Mutations in a nanobody modelled against a bacterial VOC domain-containing protein

The surface covered by the nanobody was formed by several β-strands of the target, a bacterial VOC domain-containing protein, together with adjoining loops and a short helical segment. It combined exposed methionine and aromatic side chains with polar residues and accessible backbone groups. All structures and binding effects described here were model predictions, which experiments might not reproduce.

Target sequence: MITKMATVAVYVEDQQRAKVFWTEKVGFEVKQEHPMGPNSSWLEVGPAGAQTALVLYPKSMMSNWQEQKASIVFECTEVEKTYETMRANGVVFQGELNKMQWGTYATFQDEDGNSFLLKG

Starting nanobody sequence: QVQLVESGGGLVQPGRSLRLSCAASGYVDIDFASAWYRQAPGKQRELVASIFRNGNTYYADSVKGRFTISRDNGKNTVYLQMNSLKPEDTAVYYCNVHGPRYWGQGTQVTVSS

The two are predicted to dock like this:
């Protein structure tokens, strides 16, 4: 019996730069960080209390990383405030919030060009 | 449910070899990321060797050239081949697969005359 979705991989050039993006600009916390080499770690980030974490996996360690992309949606409370806070912190969004009957959303990118949907 | 069982440790003389095994039971992708750590009494746990999906490996400077990490997907097992063992290699060795939250009891390696 499946009990949870433990991790989703996000492929990055530089794990420490990505760690700063997700923790300082997006507001996630480090869930796990274990050394796996002089410049590499098993690194998980995610919202406080969340069961699922992103694993920030080095592109240099995954030959076909471009084929491994998942479509990721982050749900949040107070989506307008969250959007403005992330923008103020330097997160790049593709345009403004789009308000629809079924929800409010926008797309943002990390510093490696991975895209994510913010929805509220 | 995933369980990791380390084995293959023991008491050996300097210069000898040991091969450690880490058998994973249950479904787990051992190829995604695997590593061996060790902890000597009174010291912090340290990374010994790691291997990633594309086969890239890392080794601590103290073991480079003497230890080799490998894996066998058919047996769902990660290995550490330890050659030219030295007294400073004495420690409990632990394996790690796919960032597991479990650290088993490990396997003791003692290198002594």
């Amino acid at each position: 019996m499946i009990t949870k979705m433990a991790t989703v991989a996000v492929y990055v050039e530089d794990q420490q730069r990505a760690k700063v993006f997700w923790t300082e600009k997006v507001g996630f916390e480090v869930k796990q960080e274990h050394p796996m080499g002089p410049n590499s770690s098993w690194l998980e980030v995610g919202p406080a209390g969340a069961q699922t974490a992103l694993v920030l996996y080095p592109k240099s360690m995954m030959s076909n990383w471009q084929e491994q992309k998942a479509s990721i949606v982050f749900e949040c409370t107070e989506v307008e405030k969250t959007y403005e806070t992330m923008r103020a912190n330097g997160v790049v969004f593709q345009g403004e919030l789009n308000k629809m009957q079924w929800g409010t959303y926008a797309t943002f990118q990390d510093e490696d060009g991975n895209s994510f949907l913010l929805k509220g | 449910q995933v369980q990791l069982v380390e084995s293959g440790g023991g008491l050996v003389q300097p210069g000898r070899s040991l091969r450690l095994s880490c058998a994973a039971s249950g479904y787990v992708d051992i190829d995604f990321a695997s590593a061996w750590y060790r902890q000597a009494p009174g010291k912090q746990r340290e990374l010994v060797a790691s291997i990633f999906r594309n086969g890239n490996t890392y080794y601590a400077d103290s073991v480079k050239g003497r230890f080799t990490i490998s894996r066998d997907n058919g047996k769902n097992t990660v290995y550490l081949q330890m050659n030219s063992l030295k007294p400073e290699d004495t420690a409990v060795y632990y394996c790690n697969v796919h960032g597991p939250r479990y650290w088993g009891q490990g396997t003791q390696v003692t290198v002594s005359s």

Residues were numbered sequentially along each chain, without an antibody numbering scheme. In the starting complex, CDR1 of the binder lay against target Trp42 and Tyr57, CDR2 ran from target Met36 to Met62, and CDR3 reached target Trp42 and Glu44. All mutations were in the binder. Each variant was made from, and compared with, the best design so far, termed the parent.

The p.Ser50Arg/p.Asn54Asp variant underperformed the starting design in silico and could not be placed reliably on the target. In the parent, binder Ser50 touched target Met36 and hydrogen-bonded to its backbone, while binder Asn54 bonded to the backbone of target Ser60 and Met61. A long, charged arginine may have been hard to fit beside Met36, although the two mutations were not separated.

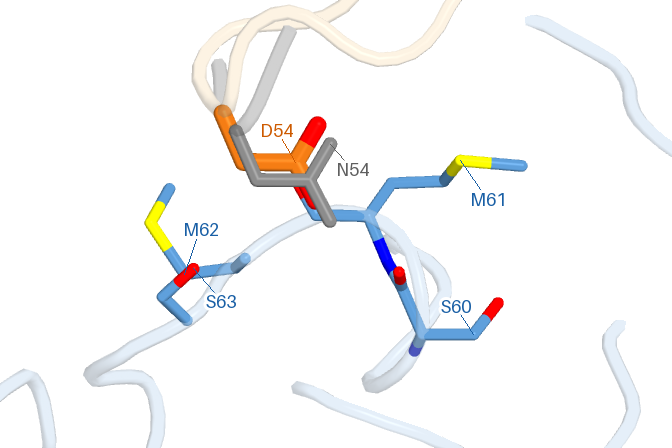
Binder p.Asn54Asp laid onto the parent's pose near target Ser60, Met61, Met62 and Ser63, with the old side chain in gray, the new one in orange and target residues in blue. Dashes in these pictures mark polar contacts in a single prediction; the description keeps to bonds found in a majority of the models.

Combining p.Ser34Ala with p.Phe52Leu was predicted to diminish binding. Binder Ser34 had only grazed target Met36, whereas binder Phe52 had rested against target Met36, Tyr57 and Met61. The variant's position was uncertain, but leucine plausibly offered too little flat surface to span those side chains.

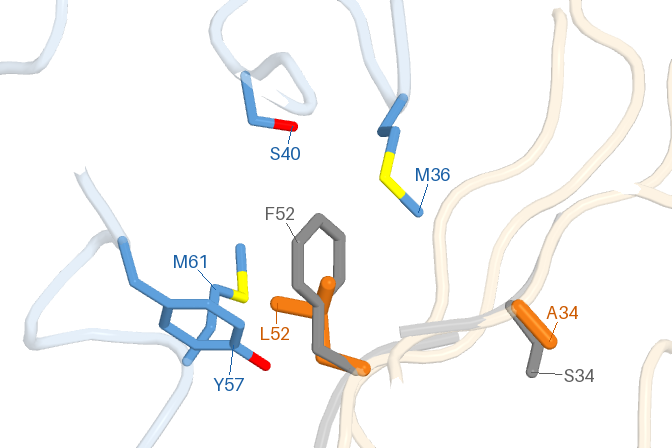
Binder p.Ser34Ala/p.Phe52Leu laid onto the parent's pose, with target Met36, Tyr57 and Met61.

With p.Ala33Phe/p.Ser50Phe, the modelled interaction got weaker, and no dependable arrangement emerged. Both original binder residues were small and touched target Met36, and Ala33 also met target Trp42. Two phenyl rings may have crowded this space, and phenylalanine had no hydroxyl with which to keep the hydrogen bond of Ser50.

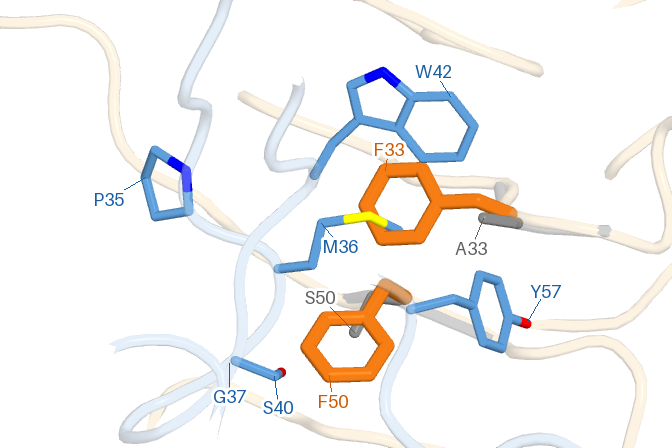
Binder p.Ala33Phe/p.Ser50Phe laid onto the parent's pose, with target Met36, Trp42 and Tyr57.

The p.Phe32Tyr/p.Ala33Tyr variant was a poorer predicted binder than the parent. Binder Phe32 had occupied a largely nonpolar patch formed by target Trp42, Val55, Tyr57 and Met62. The mutations added a hydroxyl there and a large ring next door. Either could have been unfavorable, and the model did not settle on a complex that might distinguish them.

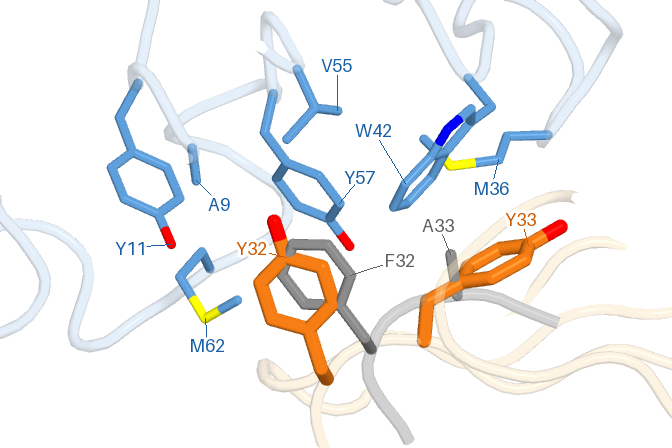
Binder p.Phe32Tyr/p.Ala33Tyr near target Met36, Trp42, Val55, Tyr57 and Met62.

By the model, p.Phe52His/p.Tyr58Glu was less likely to bind, and its orientation remained unresolved. Binder Tyr58 had covered target Gly37 and Pro38 and shared target Met61 with binder Phe52. A smaller, polar ring and a carboxylate were probably poor substitutes for two aromatic faces on this mostly nonpolar surface.

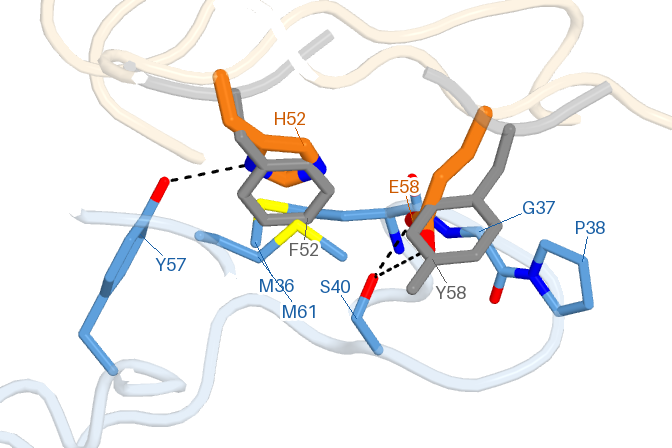
Binder p.Phe52His/p.Tyr58Glu near target Met36, Gly37, Pro38, Tyr57 and Met61.

The pair p.Phe32Tyr/p.Arg53Leu underperformed in silico, again without a trustworthy placement. Binder Arg53 had lain against target Met62 and bonded to target Tyr57 through its backbone, which leucine could in principle also have done. The shared tyrosine at binder position 32 in this and an earlier variant suggested that its hydroxyl was unwelcome, although it was never tested alone.

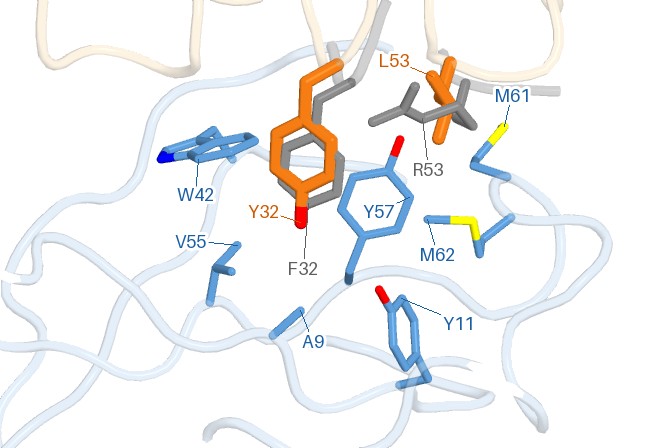
Binder p.Phe32Tyr/p.Arg53Leu near target Trp42, Val55, Tyr57 and Met62.

Introducing p.Phe32Met/p.Pro100Ser was predicted to boost binding greatly. Binder Met32 gave up the contact with target Val55 but kept those with target Trp42, Tyr57 and Met62, along with its backbone hydrogen bond to Tyr57. Binder Ser100 brushed target Gln32 and His34, where proline had made no steady contact, and the backbone of binder Gly99 gained a hydrogen bond to target Gln32. Removing the proline ring may have freed CDR3 to form that bond, while flexible methionine may also have helped. Both mutations were carried into the new parent.

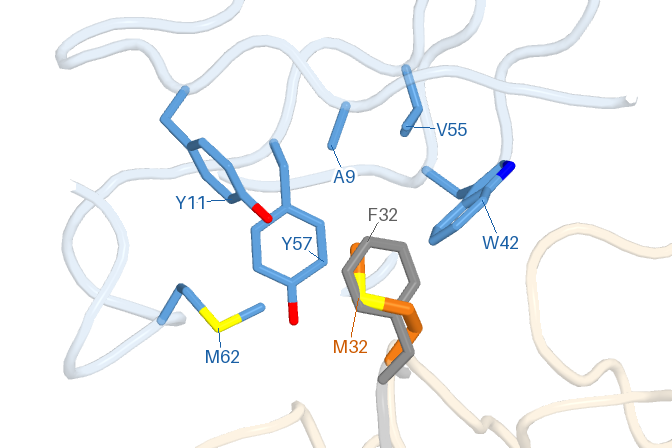
Binder p.Phe32Met near target Trp42, Val55, Tyr57 and Met62.

Against this parent, p.Phe52Leu/p.Arg101Lys was a far poorer predicted binder, for which no reliable complex was obtained. Binder Phe52 had contacted target Met36 and Met61, and binder Arg101 had touched target Gln32 and formed a salt bridge with target Glu44. Lysine kept the charge but lacked arginine's reach and flat guanidinium group, so this change, the loss of the ring at position 52, or both could have mattered.

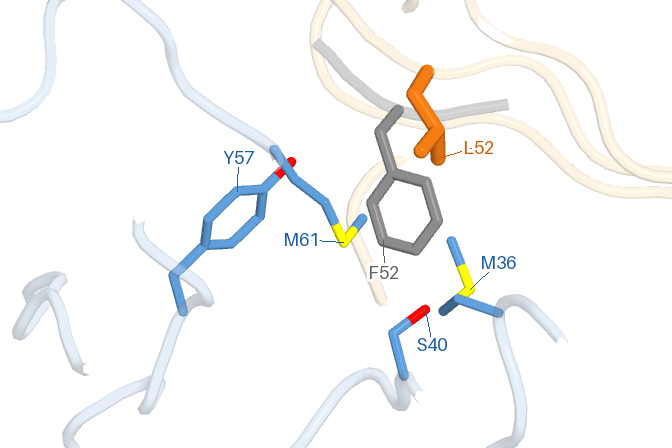
Binder p.Phe52Leu near target Met36, Ser40, Tyr57 and Met61.

The modelled interaction became much weaker with p.Ala33Ser/p.Arg101Leu. Binder Leu101 still touched target Gln32 and no longer put a positive charge near target Lys4, but the salt bridge to target Glu44 was gone. Binder Ser33 kept alanine's contacts and added a hydrogen bond to target Tyr57, and binder Phe52 reached target Ser40. However, binder Met32 lost contact with target Trp42 and Tyr57, including its backbone bond. The gains apparently did not make up for the lost salt bridge and the disturbed CDR1.

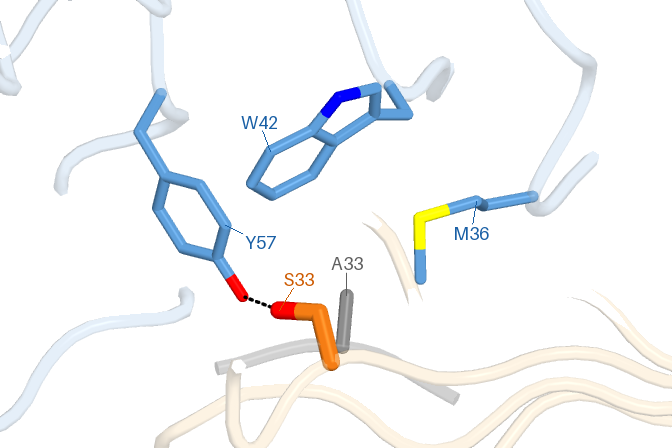
Binder p.Ala33Ser near target Met36, Trp42 and Tyr57.

The p.Ser34Gln/p.Arg53Pro variant was far less likely to bind, by the model, and its placement was uncertain. Proline lacks an amide hydrogen and restricts the main chain, so it may have disrupted the backbone bond from binder position 53 to target Tyr57. Glutamine also added bulk where binder Ser34 had only skimmed target Met36.

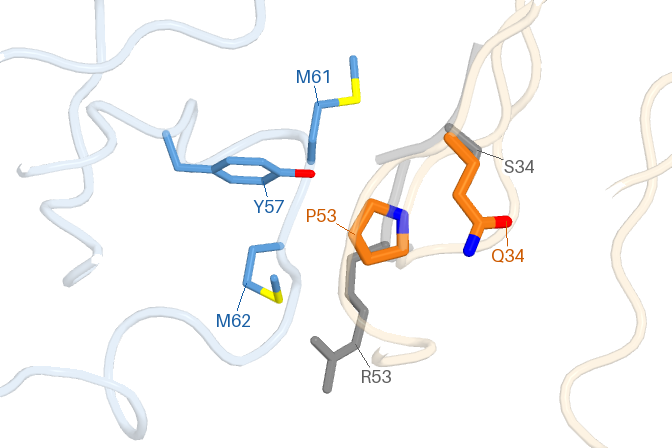
Binder p.Ser34Gln/p.Arg53Pro with target Tyr57, Met61 and Met62.

The mutations p.Asn54Asp/p.His98Glu were together predicted to diminish binding. Binder Asp54 kept the backbone bond to target Met61, exchanged the bond to target Ser60 for bonding to target Ser63, and reached target Met62. Binder Glu98 retained only a faint contact with target Trp42, against which histidine had rested. The contacts alone did not clearly explain the result, though partly burying new negative charges may have been costly.

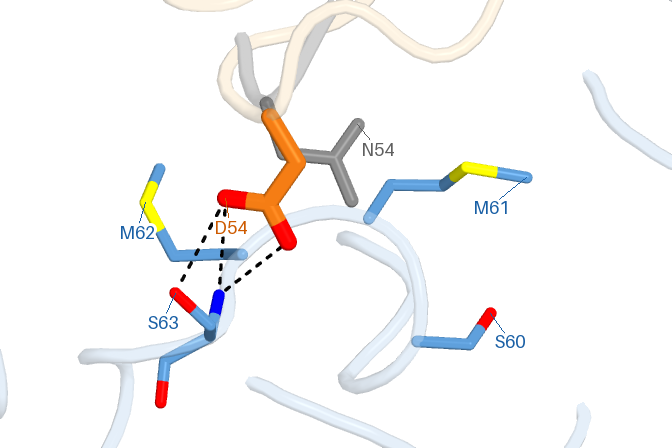
Binder p.Asn54Asp near target Ser60, Met61, Met62 and Ser63.

In silico, p.Phe52Val/p.Tyr58Leu underperformed the parent by a wide margin. The binder rings that had covered target Met36 and Met61, and target Gly37 and Pro38, were replaced with smaller branched side chains, and the model could not position the variant with confidence. Hydrophobicity alone therefore seemed insufficient for at least one of these sites.

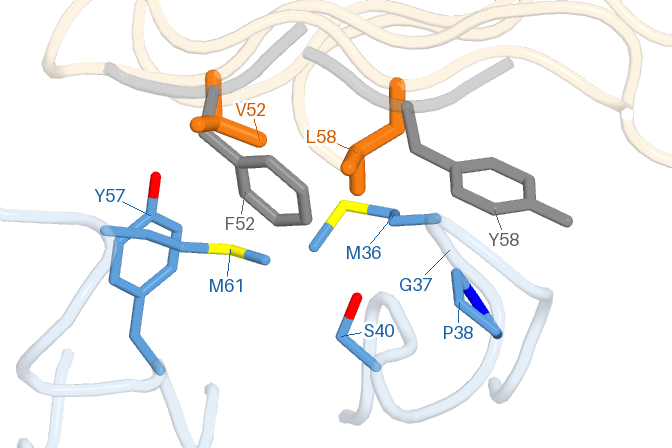
Binder p.Phe52Val/p.Tyr58Leu near target Met36, Gly37, Pro38 and Met61.

For p.His98Gln/p.Ser100Pro, predicted binding was greatly diminished. Binder Gln98 preserved the contact with target Trp42, and the restored proline actually touched more of the target than serine had, meeting Gln32, His34 and Trp42. The backbone bond from binder Gly99 to target Gln32 nevertheless disappeared. This mirrored its appearance when proline was removed, and suggested that the bond was worth more than the added contact.

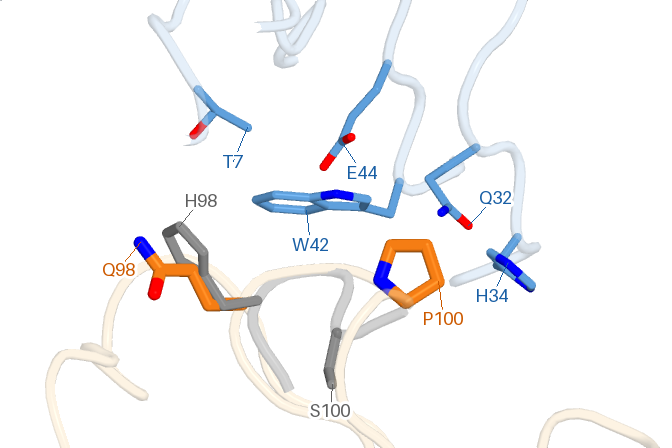
Binder p.His98Gln/p.Ser100Pro near target Gln32, His34 and Trp42.

The p.Met32Trp/p.Phe52Trp variant outperformed the parent in silico. Binder Trp32 kept methionine's contacts and backbone bond while extending to target Ala9. Binder Trp52 retained target Met36 and Met61 and added target Ser41, Tyr57 and Pro58. The broad indole rings probably filled both sites more completely, although their individual contributions were unknown. Both were carried forward.

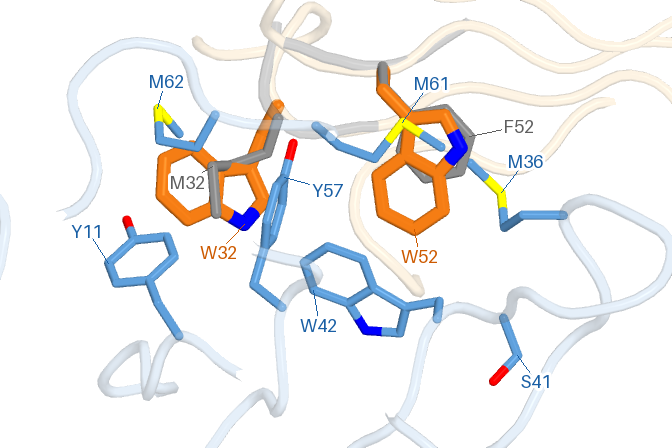
Binder p.Met32Trp/p.Phe52Trp near target Met36, Ser41, Trp42, Tyr57, Met61 and Met62.

Adding p.Arg53Gln/p.His98Asn gave a better predicted binder. Binder Gln53 kept the backbone bond to target Tyr57 and the contact with target Met62, and formed a new hydrogen bond to the backbone of target Ser63. Binder Asn98 only grazed target Trp42, and binder Trp32 lost touch with Met62. The new bond from a neutral amide was a plausible source of the gain, but was not isolated. This variant became the parent.

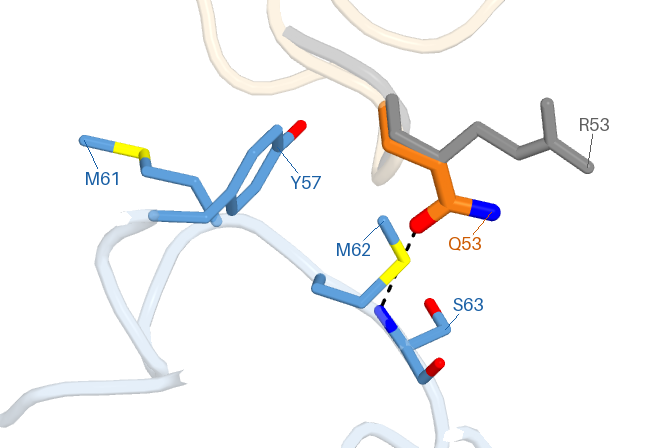
Binder p.Arg53Gln near target Tyr57, Met61, Met62 and Ser63.

With p.Trp52Phe/p.Ser100Lys, the nanobody was less likely to bind, by the model. Binder Phe52 touched target Met36, Ser40 and Met61 but no longer reached Ser41, Tyr57 or Pro58, and binder Lys100 made only glancing contacts. Binder Tyr37 lost its packing against target Pro35, while binder Trp32, Ala33 and Asn98 gained contact with target Met62, Met36 and Trp42, respectively. These gains apparently did not compensate for the smaller ring, although a cost from lysine could not be excluded.

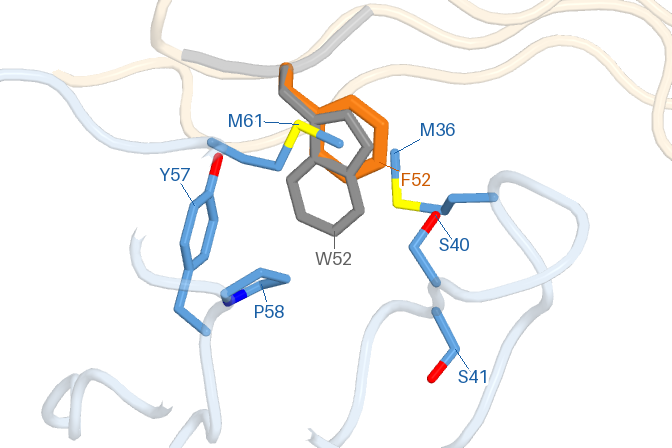
Binder p.Trp52Phe near target Met36, Ser41, Tyr57, Pro58 and Met61.

The p.Trp52Ile/p.Asn56Met combination made the modelled interaction much weaker. Binder Ile52 held only target Met61, and binder Met56 brushed target Ser60 instead of resting on Met61 as asparagine had. Although binder Ala35 gained contact with target Met36, the backbone bonds from binder Gln53 to target Tyr57 and from binder Asn54 to target Met61 were lost. A large ring at position 52 may thus have helped to seat the rest of CDR2.

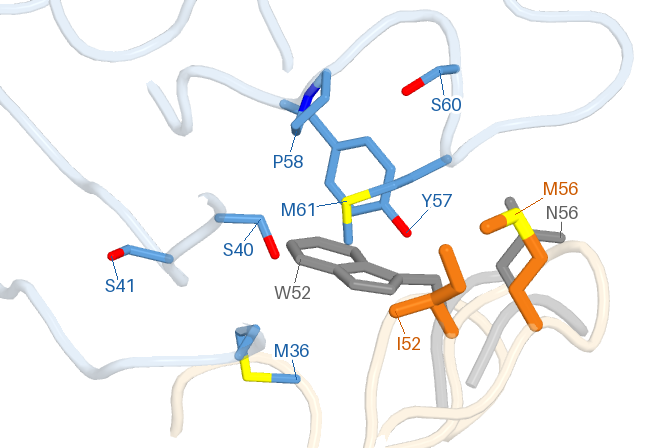
Binder p.Trp52Ile/p.Asn56Met near target Met36, Tyr57, Pro58, Ser60 and Met61.

The p.Asn98Thr/p.Gly99Ala variant was a poorer predicted binder than its parent. Binder Thr98 sat more fully against target Trp42, but binder Ala99 only skimmed that residue and lacked glycine's backbone bond to target Gln32. That bond may have required a backbone conformation more readily adopted by glycine.

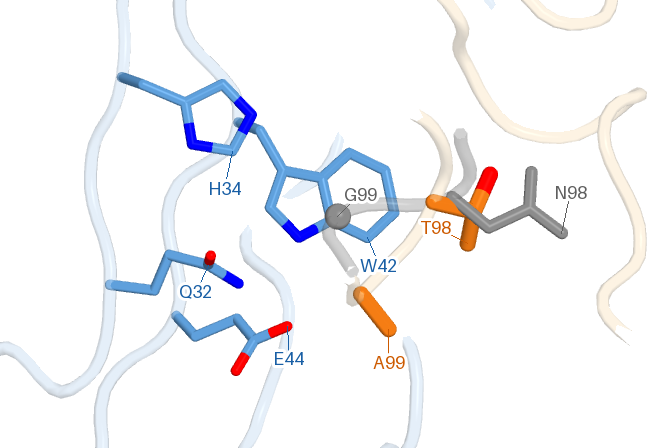
Binder p.Asn98Thr/p.Gly99Ala near target Gln32, His34 and Trp42.

The best design overall carried p.Phe32Trp/p.Phe52Trp/p.Arg53Gln/p.His98Asn/p.Pro100Ser relative to the start. It was a far better predicted binder than the starting nanobody, and its interface was modelled with confidence.

Final nanobody sequence: QVQLVESGGGLVQPGRSLRLSCAASGYVDIDWASAWYRQAPGKQRELVASIWQNGNTYYADSVKGRFTISRDNGKNTVYLQMNSLKPEDTAVYYCNVNGSRYWGQGTQVTVSS

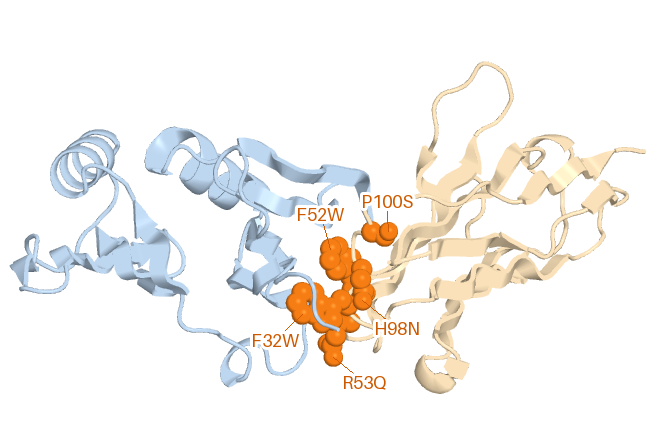
The whole final complex, with the target in pale blue, the binder in pale orange and the side chains that differ from the start as orange spheres.

Taken together, the predictions favored large, mostly nonpolar side chains on either side of target Tyr57: tryptophan at binder position 32, against target Ala9 and Trp42, and at position 52, between target Met36 and Met61. Around these, they favored small residues at binder positions 33 and 50 and an aromatic Tyr58 over target Gly37 and Pro38. Binder framework residues Tyr37 and Leu47, which were never varied, covered the stretch from target His34 to Met36. Polar anchoring came from neutral amides at binder positions 53 and 54, bonding to the target backbone at Ser63 and Ser60, and from binder Arg101, paired with target Glu44. Glycine at binder position 99, followed by serine, suited the backbone bond to target Gln32.

The predictions disfavored variants with aliphatic residues or histidine at binder position 52, tyrosine at 32, bulky residues at 33 or 50, proline at 53 or 100, acidic residues at 54, 58 or 98, or replacement of Gly99 or Arg101. Because every variant carried two mutations, these preferences remained inferences. Extra contact elsewhere did not rescue predicted binding when the backbone bonds to target Tyr57 or Gln32 were lost.